Engineer: Which surface does this antibody Fv cover?

Analyst: A mostly helical face of a pentatricopeptide repeat-containing protein from rosids, mixing aromatic, aliphatic and charged side chains.

Engineer: The target sequence is: MKESGSKPSTSTLNILINEYAKVDGAIESTKLLELMSQEENIQPNDRTYNHLVKAWCNRKNIKEARNVVYKMLASSGIYPNVVMYNTIARAYAEVAKTYKAEQMIFEMQTNKVAPNECACGIIVSGYSKEGNTTDALRFVYRMKELGL

The starting design is: VH: QVQLVQSGAEVKKPGASVKVSCKASGYTFKKYYISWVRQAPGQGIEWMGWIRAKNDATNYAQKVQGRVTMTTDRSTSTAYMDLRSLRSDDTAVYYCARINYRSTFLSFYFTGMDVWGQGTTVTVSS VL: DVVMTQSPLSLPVTLGQPASISCRSSQSLLDSDGPIELNWFQQRPGQSPRRLIYKISNRDSGVPDRFSGSGSGTDFTLKISRVEAEDVGFYYCMQETPSSWTFGGGTKVEIK

In silico complex, binder last:
């Protein structure tokens, strides 16, 4: 990393973080964000945080992916979008924790982010793969009540 | 000495707005967050939202979302909470509180509201 | 939303005796993958709240040793080992997440 000659721009930081995230560099990307967050002129954006969330989800470290969401809100004032929630929900379903993915649907609504058909599909598919027909049916009825 | 001093009491009619100020002293204002809470007469404490003094990043409680705006003036080390479309059930003592936090490579979390203002009574009556 | 339920609502205590206040969360903090913290606040009559305990068991600066916090999962406890006259007032637990902060309903501690 070149730190002695010039300071990287937000655009350069986002490119670097994205490239680390693509090669399973979630730890490196997070370290870079933390180092750069000390610079007054470095402003992470939603694309920066989306890449970090995806990188941590690819490592099956959902706790850290959710911590990135918290950092995004607390540090930058950026609210999560539906794509980010779906990424985390899918990660939960992949590890047979679909009930936590369903809790993300409630968080979406609490934060005024409308769930989409993809979000609902993630939950139904997740419960089905777990053999949990009871919760899959309950969730379908719940979404029907909400007009989804 | 770390201190938060709030503006004086307000009496408002339903439908009006109120803007409460919270002036900080004795610490580096932009390094912290400010939380706003309220306490209706004889009732418990309700969280309204927080604001980051560094950049005015905000998060509002769902109950007041759409009616509240929180801002800061870093040149005067002052936080503001503006509550609009007042109703009688907005009658309460409003507190500001400084939020400390920890940030590490792998985690970020608030460590609670460590310094509180003296409170501002807002009365909404017809 | 997380609901925080405190018990008892009123706790009359004899001076010098222990007191214990319970706080129950509607969601387990052990099962949380998010940064969730549990705090305790004291509000003496006519005063602003003040923080006593943060992160379940850490006493804030200037808080006497007689106050301690414990718990895990959904169940948390604030203990006062020997109640003093100055301990009269309301006590609140609070759970915080990045998007939501929730106080318990409060417990009034009073001297018999």
């Amino acid at each position: 990393m070149k730190e002695s000659g010039s300071k990287p721009s937000t655009s350069t930081l986002n490119i670097l973080i994205n490239e680390y995230a693509k090669v399973d560099g979630a730890i490196e990307s997070t370290k870079l964000l933390e180092l750069m967050s000390q610079e007054e002129n470095i402003q992470p954006n939603d694309r920066t945080y989306n890449h970090l969330v995806k990188a941590w989800c690819n490592r099956k470290n959902i706790k850290e992916a959710r911590n990135v969401v918290y950092k995004m809100l607390a540090s930058s004032g950026i609210y999560p979008n539906v794509v980010m929630y779906n990424t985390i929900a899918r990660a939960y379903a992949e590890v047979a924790k679909t009930y936590k993915a369903e809790q993300m649907i409630f968080e979406m609504q609490t934060n005024k982010v409308a769930p989409n058909e993809c979000a609902c599909g993630i939950i139904v598919s997740g419960y089905s793969k777990e053999g949990n027909t009871t919760d899959a049916l309950r969730f379908v009825y719940r979404m029907k009540e909400l007009g989804l | 000495q770390v201190q938060l001093v709030q503006s004086g009491a307000e009496v408002k009619k339903p439908g009006a707005s109120v803007k409460v100020s919270c002036k900080a002293s004795g610490y580096t204002f932009k390094k912290y967050y400010i939380s706003w809470v309220r306490q209706a007469p004889g009732q418990g404490i309700e969280w309204m939202g927080w604001i980051r003094a560094k950049n005015d990043a905000t998060n509002y409680a769902q109950k007041v979302q759409g009616r509240v705006t929180m801002t800061t003036d870093r040149s005067t080390s002052t936080a503001y909470m503006d509550l609009r479309s007042l109703r009688s059930d907005d009658t309460a003592v409003y507190y500001c509180a400084r939020i400390n936090y920890r940030s590490t490579f792998l985690s970020f979390y608030f460590t609670g509201m460590d310094v509180w203002g003296q409170g501002t009574t807002v009365t909404v009556s017809s | 939303d997380v609901v925080m339920t405190q018990s008892p609502l009123s706790l009359p205590v004899t001076l010098g005796q222990p007191a214990s206040i319970s706080c129950r969360s509607s969601q387990s903090l052990l099962d949380s993958d998010g940064p969730i913290e549990l705090n305790w606040f004291q509000q003496r009559p006519g005063q602003s709240p003040r923080r006593l305990i943060y992160k379940i068991s850490n006493r804030d600066s200037g808080v006497p040793d007689r106050f301690s916090g414990s718990g895990s999962g959904t169940d948390f406890t604030l203990k006062i080992s020997r109640v003093e006259a100055e301990d009269v007032g309301f006590y609140y637990c609070m759970q915080e997440t990045p998007s939501s902060w929730t106080f318990g309903g409060g417990t009034k501690v009073e001297i018999k």

Analyst: Every structure and binding effect here is computed rather than measured. H: and L: mark the binder's heavy and light chains, and target residues have no prefix. Numbering is sequential along each chain.

Engineer: Is the variant with H:p.Tyr33Phe, H:p.Phe105Val and H:p.Tyr109Phe a tighter or looser binder than the start?

Analyst: Far looser, by prediction, with no reliable pose. Phenylalanine lacks the hydroxyl through which H:Tyr33 bonds to Ala74's backbone, and valine is smaller than the ring resting on Ile27, Thr30 and Lys31. Either loss could matter. The start remains our working design, the basis for each variant until something beats it.

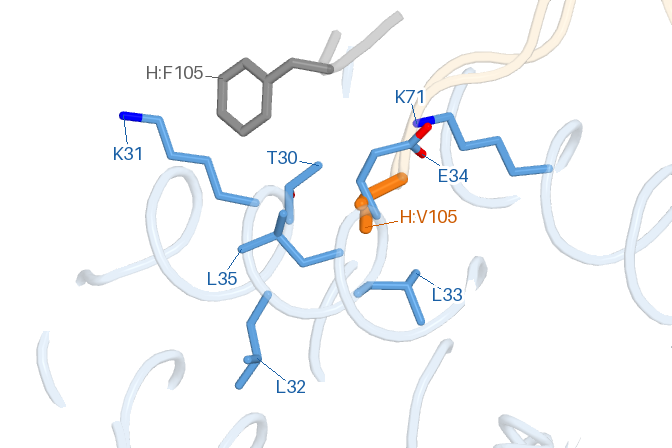
H:p.Phe105Val is overlaid on the earlier pose near Thr30 and Lys31, with the old side chain gray, the new orange and target residues blue. These views use one predicted model apiece and draw its polar contacts as dashes; only those that persist from model to model count as bonds in the text.

Engineer: What do H:p.Phe105Pro, H:p.Ser107Thr and L:p.Pro98Val do to affinity?

Analyst: They leave predicted affinity about the same, so none is kept. Proline retains only the Lys31 contact, while L:Val98 reaches beyond Tyr70 to Leu73 and Ala74. H:Phe108 and H:Phe110 come off Tyr70, so gains and losses may cancel.

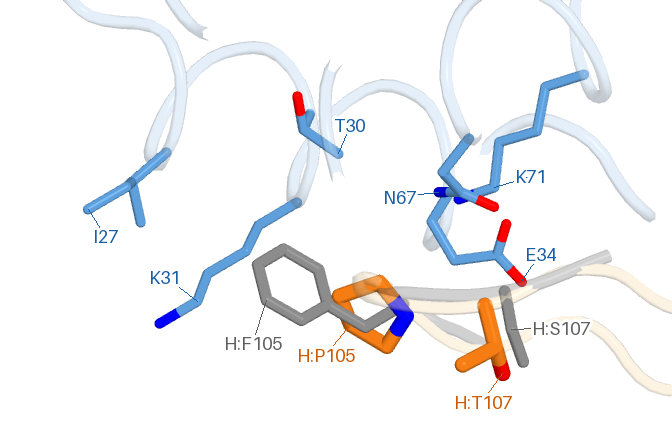
H:p.Phe105Pro and H:p.Ser107Thr appear with Lys31, Asn67 and Lys71.

Engineer: Are H:p.Arg52Thr, H:p.Ser103Gly and H:p.Phe108Trp deleterious to binding?

Analyst: Yes, severely in the prediction, which cannot place the binder confidently. Threonine may fall short of the Ser75 backbone that H:Arg52 bonds to, and tryptophan may crowd the space between Tyr70, Lys71 and Ala74.

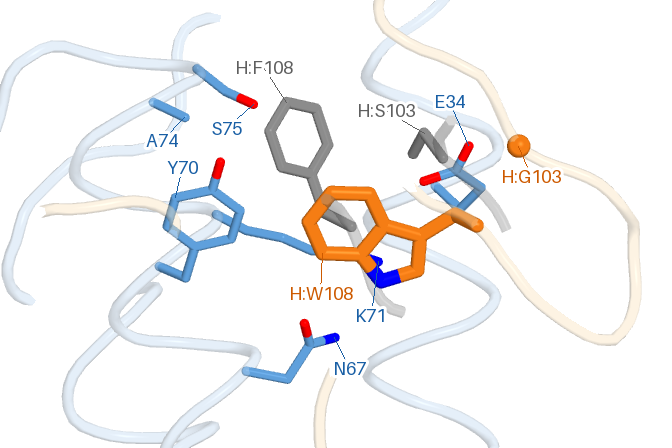
H:p.Phe108Trp and H:p.Ser103Gly are overlaid on the earlier pose beside Glu34, Tyr70 and Lys71.

Engineer: How do H:p.Leu106Ile, H:p.Ser107Val and L:p.Pro98Gly change affinity?

Analyst: They are expected to lower it. H:Ile106 keeps the backbone bond to Asn67 but trades Trp56 for Glu64, and L:Gly98 only grazes Tyr70. Lost hydrophobic packing plausibly outweighs a new hydrogen bond from L:Glu96 to Tyr70.

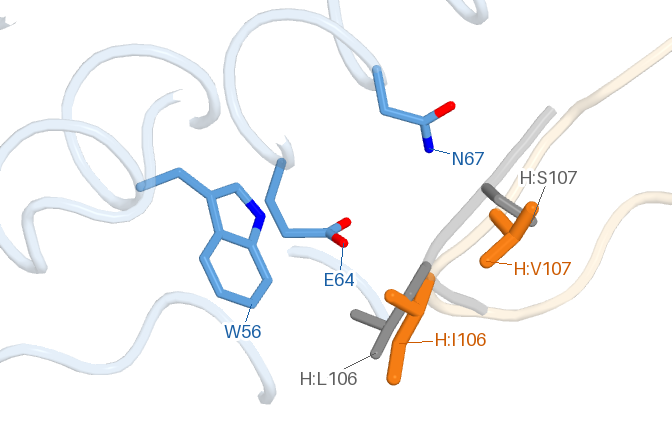
H:p.Leu106Ile and H:p.Ser107Val appear with Trp56, Glu64 and Asn67.

Engineer: Say whether H:p.Arg52His, H:p.Phe105Gln and H:p.Phe110Leu hurt or help.

Analyst: They hurt predicted binding badly. The original residues touch Ser75, the Ile27 patch and Tyr70, respectively, but without a dependable pose the cause stays unclear.

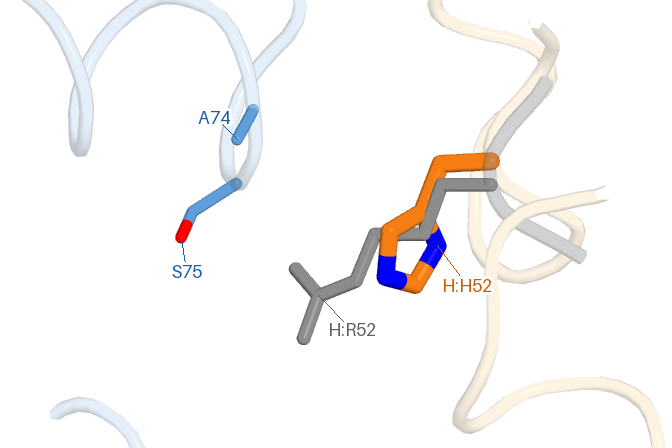
H:p.Arg52His is overlaid on the earlier pose beside Ala74 and Ser75.

Engineer: Would H:p.Thr58Val, H:p.Phe110Ile and L:p.Asp33Ile help or hurt the interaction?

Analyst: Hurt, as modelled, and the pose is uncertain. In CDR-L1, L:Asp33 hydrogen-bonds to Tyr92 and forms a salt bridge with Lys100. An isoleucine side chain can do neither, which may contribute.

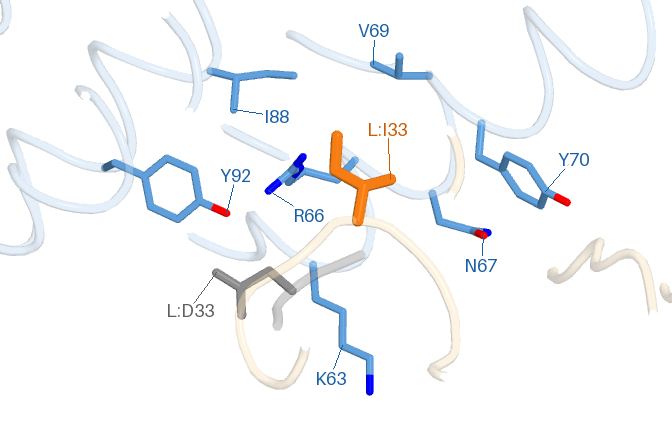
L:p.Asp33Ile is overlaid on the earlier pose near Lys63, Arg66 and Tyr92.

Engineer: With H:p.Lys54Tyr and H:p.Ala57Ser, is binding tighter or looser?

Analyst: Much looser, the prediction says, with no trustworthy pose. In CDR-H2, H:Lys54 only brushes Ser37, and H:Ala57 skims Leu73 through Gly77. Such faint contacts don't explain the drop.

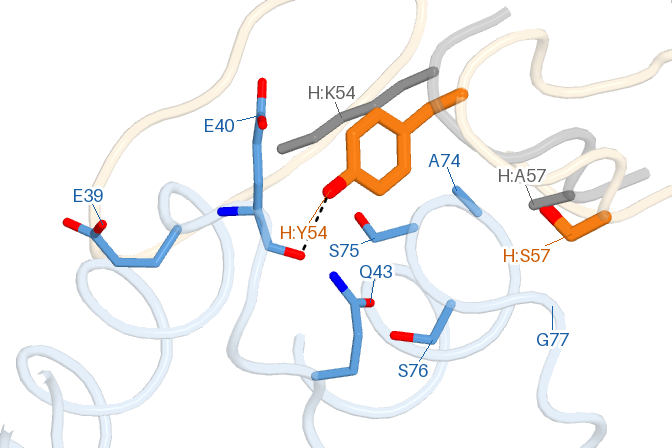
H:p.Ala57Ser and H:p.Lys54Tyr appear with Glu40, Ser75 and Gly77.

Engineer: What happens to affinity with H:p.Thr58Trp and H:p.Asn59Tyr?

Analyst: Computed affinity stays about level, so neither is kept. Both rings lie against Tyr79, the H:Trp58 backbone bonds to it, and position H:59 switches its hydrogen bond from Tyr79 to Asn111. Extra contact need not bring a gain.

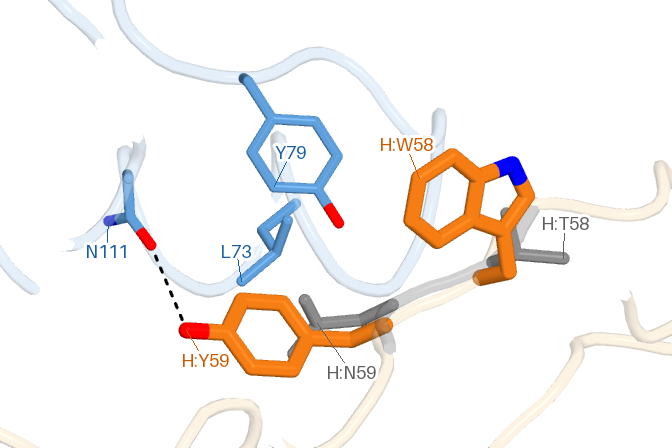
H:p.Asn59Tyr and H:p.Thr58Trp appear with Leu73, Tyr79 and Asn111.

Engineer: Are H:p.Thr104Asn, H:p.Phe105Pro and L:p.Pro98Val deleterious?

Analyst: No, they are predicted to be neutral, and the working design stands. Both CDR-H3 positions keep their bonds to Lys71, which use the binder's backbone. L:Val98 again adds Leu73 and Ala74, perhaps offsetting lost aromatic packing around Ile27 and Tyr70.

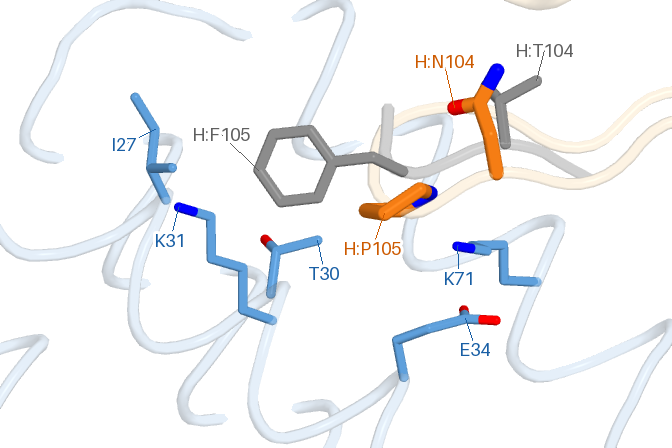
H:p.Phe105Pro and H:p.Thr104Asn appear with Ile27, Lys31 and Lys71.

Engineer: How do H:p.Thr58Met and H:p.Ser103Ile change affinity?

Analyst: They lower it in the prediction. H:Thr58 scarcely meets Leu73 and Tyr79, and H:Ser103 lightly touches Glu34 and Lys71. With the new pose unresolved, the contacts offer no explanation.

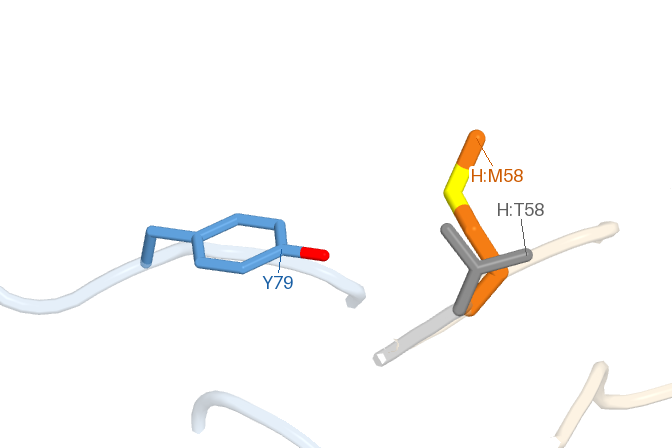
H:p.Thr58Met appears beside Tyr79.

Engineer: Say whether H:p.Phe105Pro, L:p.Ser32Glu and L:p.Gly34Val hurt or help.

Analyst: They help predicted binding, and all three enter the working design. Two CDR-L1 positions without steady contacts now engage: L:Glu32 pairs with positively charged Lys97, and L:Val34 covers Tyr70. H:Phe108 and H:Phe110 leave that ring, and L:Asp31 loses its backbone bond to Lys100. H:Pro105 trades the Ile27 patch for Glu34 while holding Lys71. Since proline also appears in neutral variants, the light-chain pair may drive the gain, though nothing isolates it.

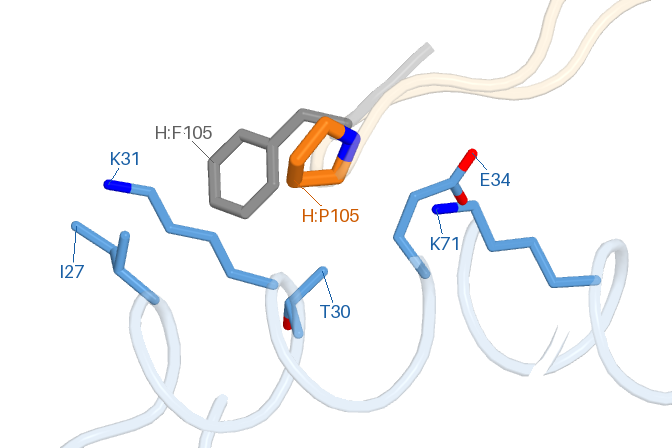
H:p.Phe105Pro appears with Ile27, Glu34 and Lys71.

Engineer: Would H:p.Leu106Phe and L:p.Ser99Leu help or hurt?

Analyst: Help, as modelled, and both are kept. H:Phe106 retains Trp56 and adds Glu64, plus Ile27, Thr30 and Lys31, the patch originally under H:Phe105. L:Leu99 settles against Tyr70 and Leu73, which serine hardly reaches. H:Gln65 gains Lys112 and L:Val34 gains Arg66, while H:Asn59 loses its Tyr79 bond and L:Pro35 leaves Tyr70. Fuller hydrophobic burial is a likely reason.

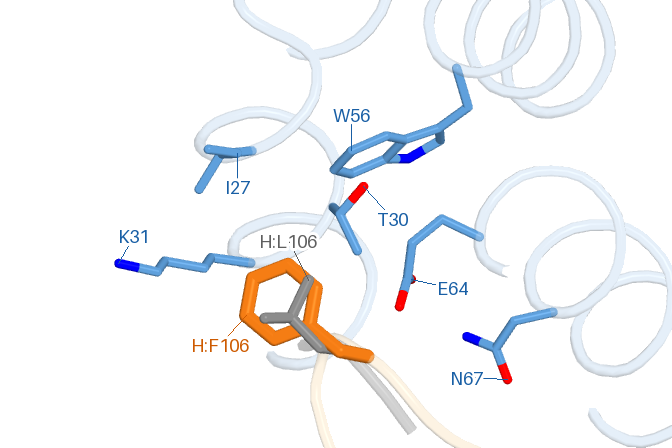
H:p.Leu106Phe appears with Ile27, Trp56 and Glu64.

Engineer: Do H:p.Ser107Glu, L:p.Pro98Val and L:p.Leu99Ile make a tighter or looser binder?

Analyst: Tighter, by prediction, and all carry forward. L:Val98 covers Leu73 as well as Tyr70, while L:Ile99 moves from those residues to Glu107, Thr110 and Asn111. H:Asn59 and the H:Tyr60 backbone gain hydrogen bonds to Lys112. H:Glu107, like serine, just grazes Asn67 and Lys71, so the wider footprint seems the likelier cause.

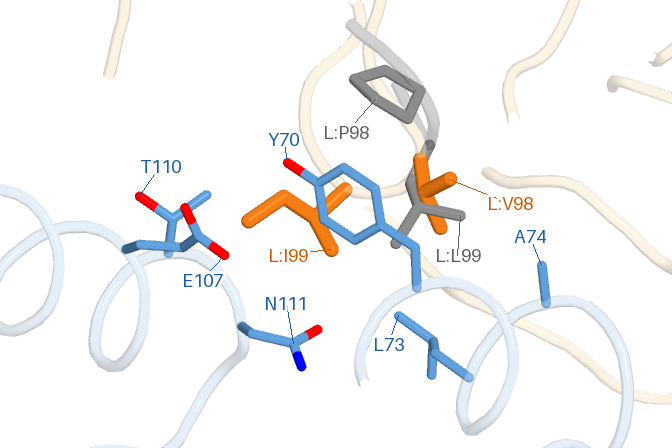
L:p.Leu99Ile and L:p.Pro98Val appear with Tyr70, Leu73, Glu107 and Asn111.

Engineer: What do H:p.Arg52Leu and L:p.Ile99Asp do to affinity?

Analyst: They reduce predicted affinity. H:Leu52 still touches Ser75 but cannot bond to its backbone. L:Asp99 shifts onto Leu73 and brings negative charge near Glu107, where repulsion is likely. Several heavy-chain contacts with Lys112 vanish, and new ones at Thr110 and Tyr70 apparently don't compensate.

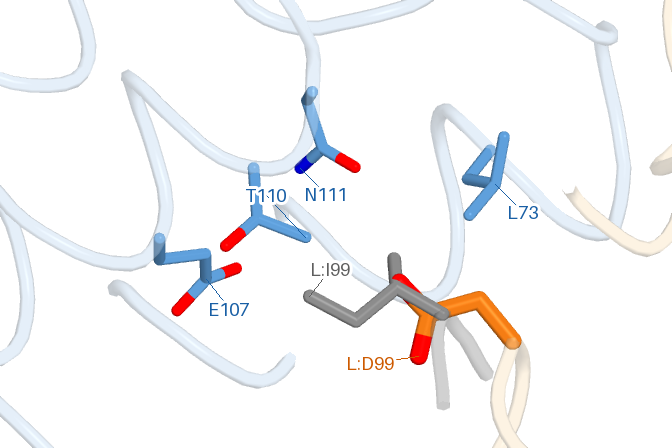
L:p.Ile99Asp appears with Leu73, Glu107 and Thr110.

Engineer: Are H:p.Tyr33Phe, H:p.Pro105Arg and L:p.Asp33Thr deleterious?

Analyst: Yes, strongly so in the prediction. H:Phe33 loses the Ala74 hydrogen bond. H:Arg105 pairs with Glu34, but sits near like-charged Lys31 and drops the backbone bond to Lys71. L:Thr33 keeps Tyr92 without bridging to Lys100, and H:Lys30 loses its salt bridge to Glu40. These costs may add up despite new hydrogen bonds elsewhere.

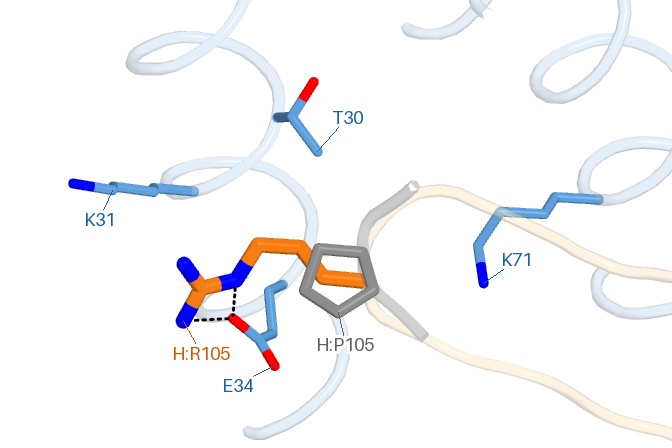
H:p.Pro105Arg appears with Lys31, Glu34 and Lys71.

Engineer: How do H:p.Phe110Gly, L:p.Asp33Met and L:p.Thr97Ser change affinity?

Analyst: They are expected to lower it sharply, and the pose changes. L:Met33 gives up Lys63, Tyr92 and Lys100 for packing against Arg66, Ile88 and Met104. H:Gly110 loses a faint Ala74 contact, while L:Ser97 bonds to Tyr99. The missing aspartate is again a suspect, though never changed alone.

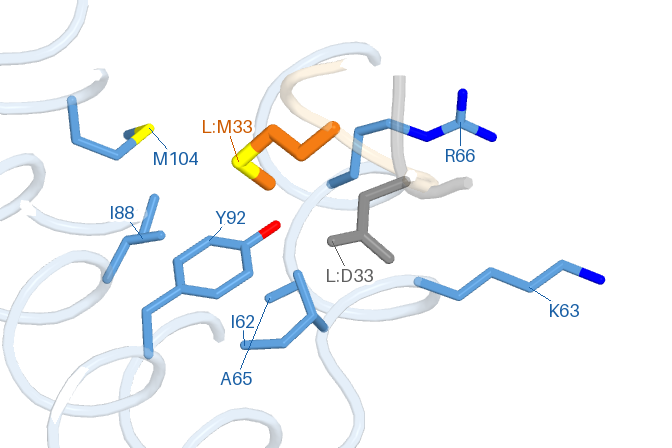
L:p.Asp33Met appears with Arg66, Ile88, Tyr92 and Met104.

Engineer: Say whether H:p.Tyr33His and H:p.Glu107Thr hurt or help.

Analyst: They hurt modelled binding. Histidine keeps the Ala74 hydrogen bond but loses the packing, and H:Thr107 only brushes Lys71. Other residues gain packing around Tyr70 and Ala74 but lose bonds to Asn67 and Lys112. Tyrosine may suit H:33 because it both bonds and packs.

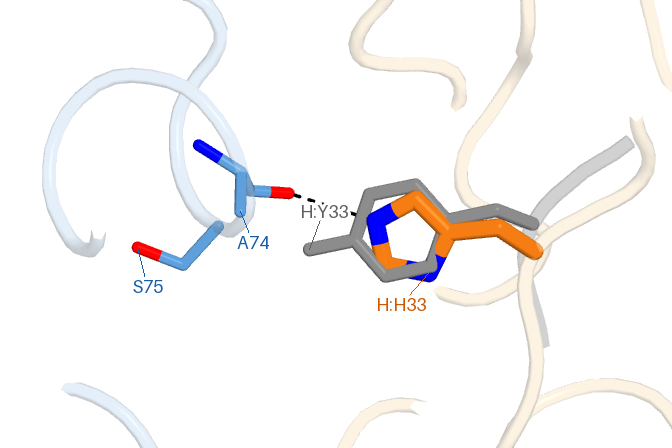
H:p.Tyr33His appears beside Ala74 and Ser75.

Engineer: Which design is best overall?

Analyst: The one carrying H:p.Phe105Pro, H:p.Leu106Phe, H:p.Ser107Glu, L:p.Ser32Glu, L:p.Gly34Val, L:p.Pro98Val and L:p.Ser99Ile. It has a confidently modelled interface and is predicted to bind far better than the start.

Its sequence is: VH: QVQLVQSGAEVKKPGASVKVSCKASGYTFKKYYISWVRQAPGQGIEWMGWIRAKNDATNYAQKVQGRVTMTTDRSTSTAYMDLRSLRSDDTAVYYCARINYRSTPFEFYFTGMDVWGQGTTVTVSS VL: DVVMTQSPLSLPVTLGQPASISCRSSQSLLDEDVPIELNWFQQRPGQSPRRLIYKISNRDSGVPDRFSGSGSGTDFTLKISRVEAEDVGFYYCMQETVISWTFGGGTKVEIK

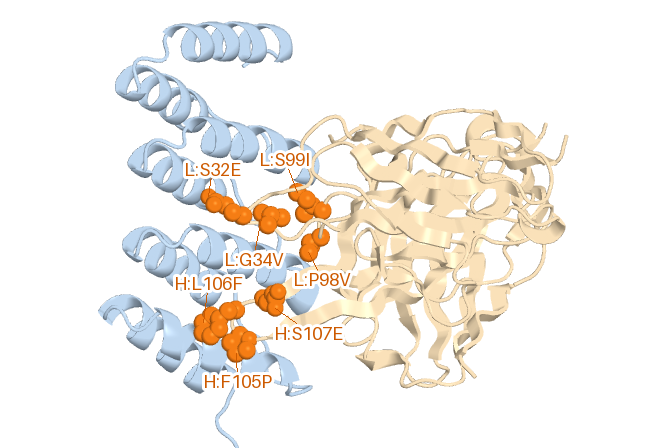
The final complex shows the target in pale blue, the binder in pale orange and side chains differing from the start as orange spheres.

Engineer: What does this target want from a binder?

Analyst: The predictions favor hydrophobic coverage: an aromatic ring at H:106 between Ile27 and Trp56, valines at L:34 and L:98 around Tyr70, and isoleucine at L:99 toward Thr110. They favor acids at L:31, L:32 and L:33, facing Lys97 and Lys100. They also favor keeping H:Tyr33 and H:Arg52 bonded to the backbone of Ala74 and Ser75, and the CDR-H3 backbone bonded to Asn67 and Lys71.

They disfavor removing those polar anchors, or placing like charges near Glu107 or Lys31. Because the mutations come in groups, each single-position preference remains an inference.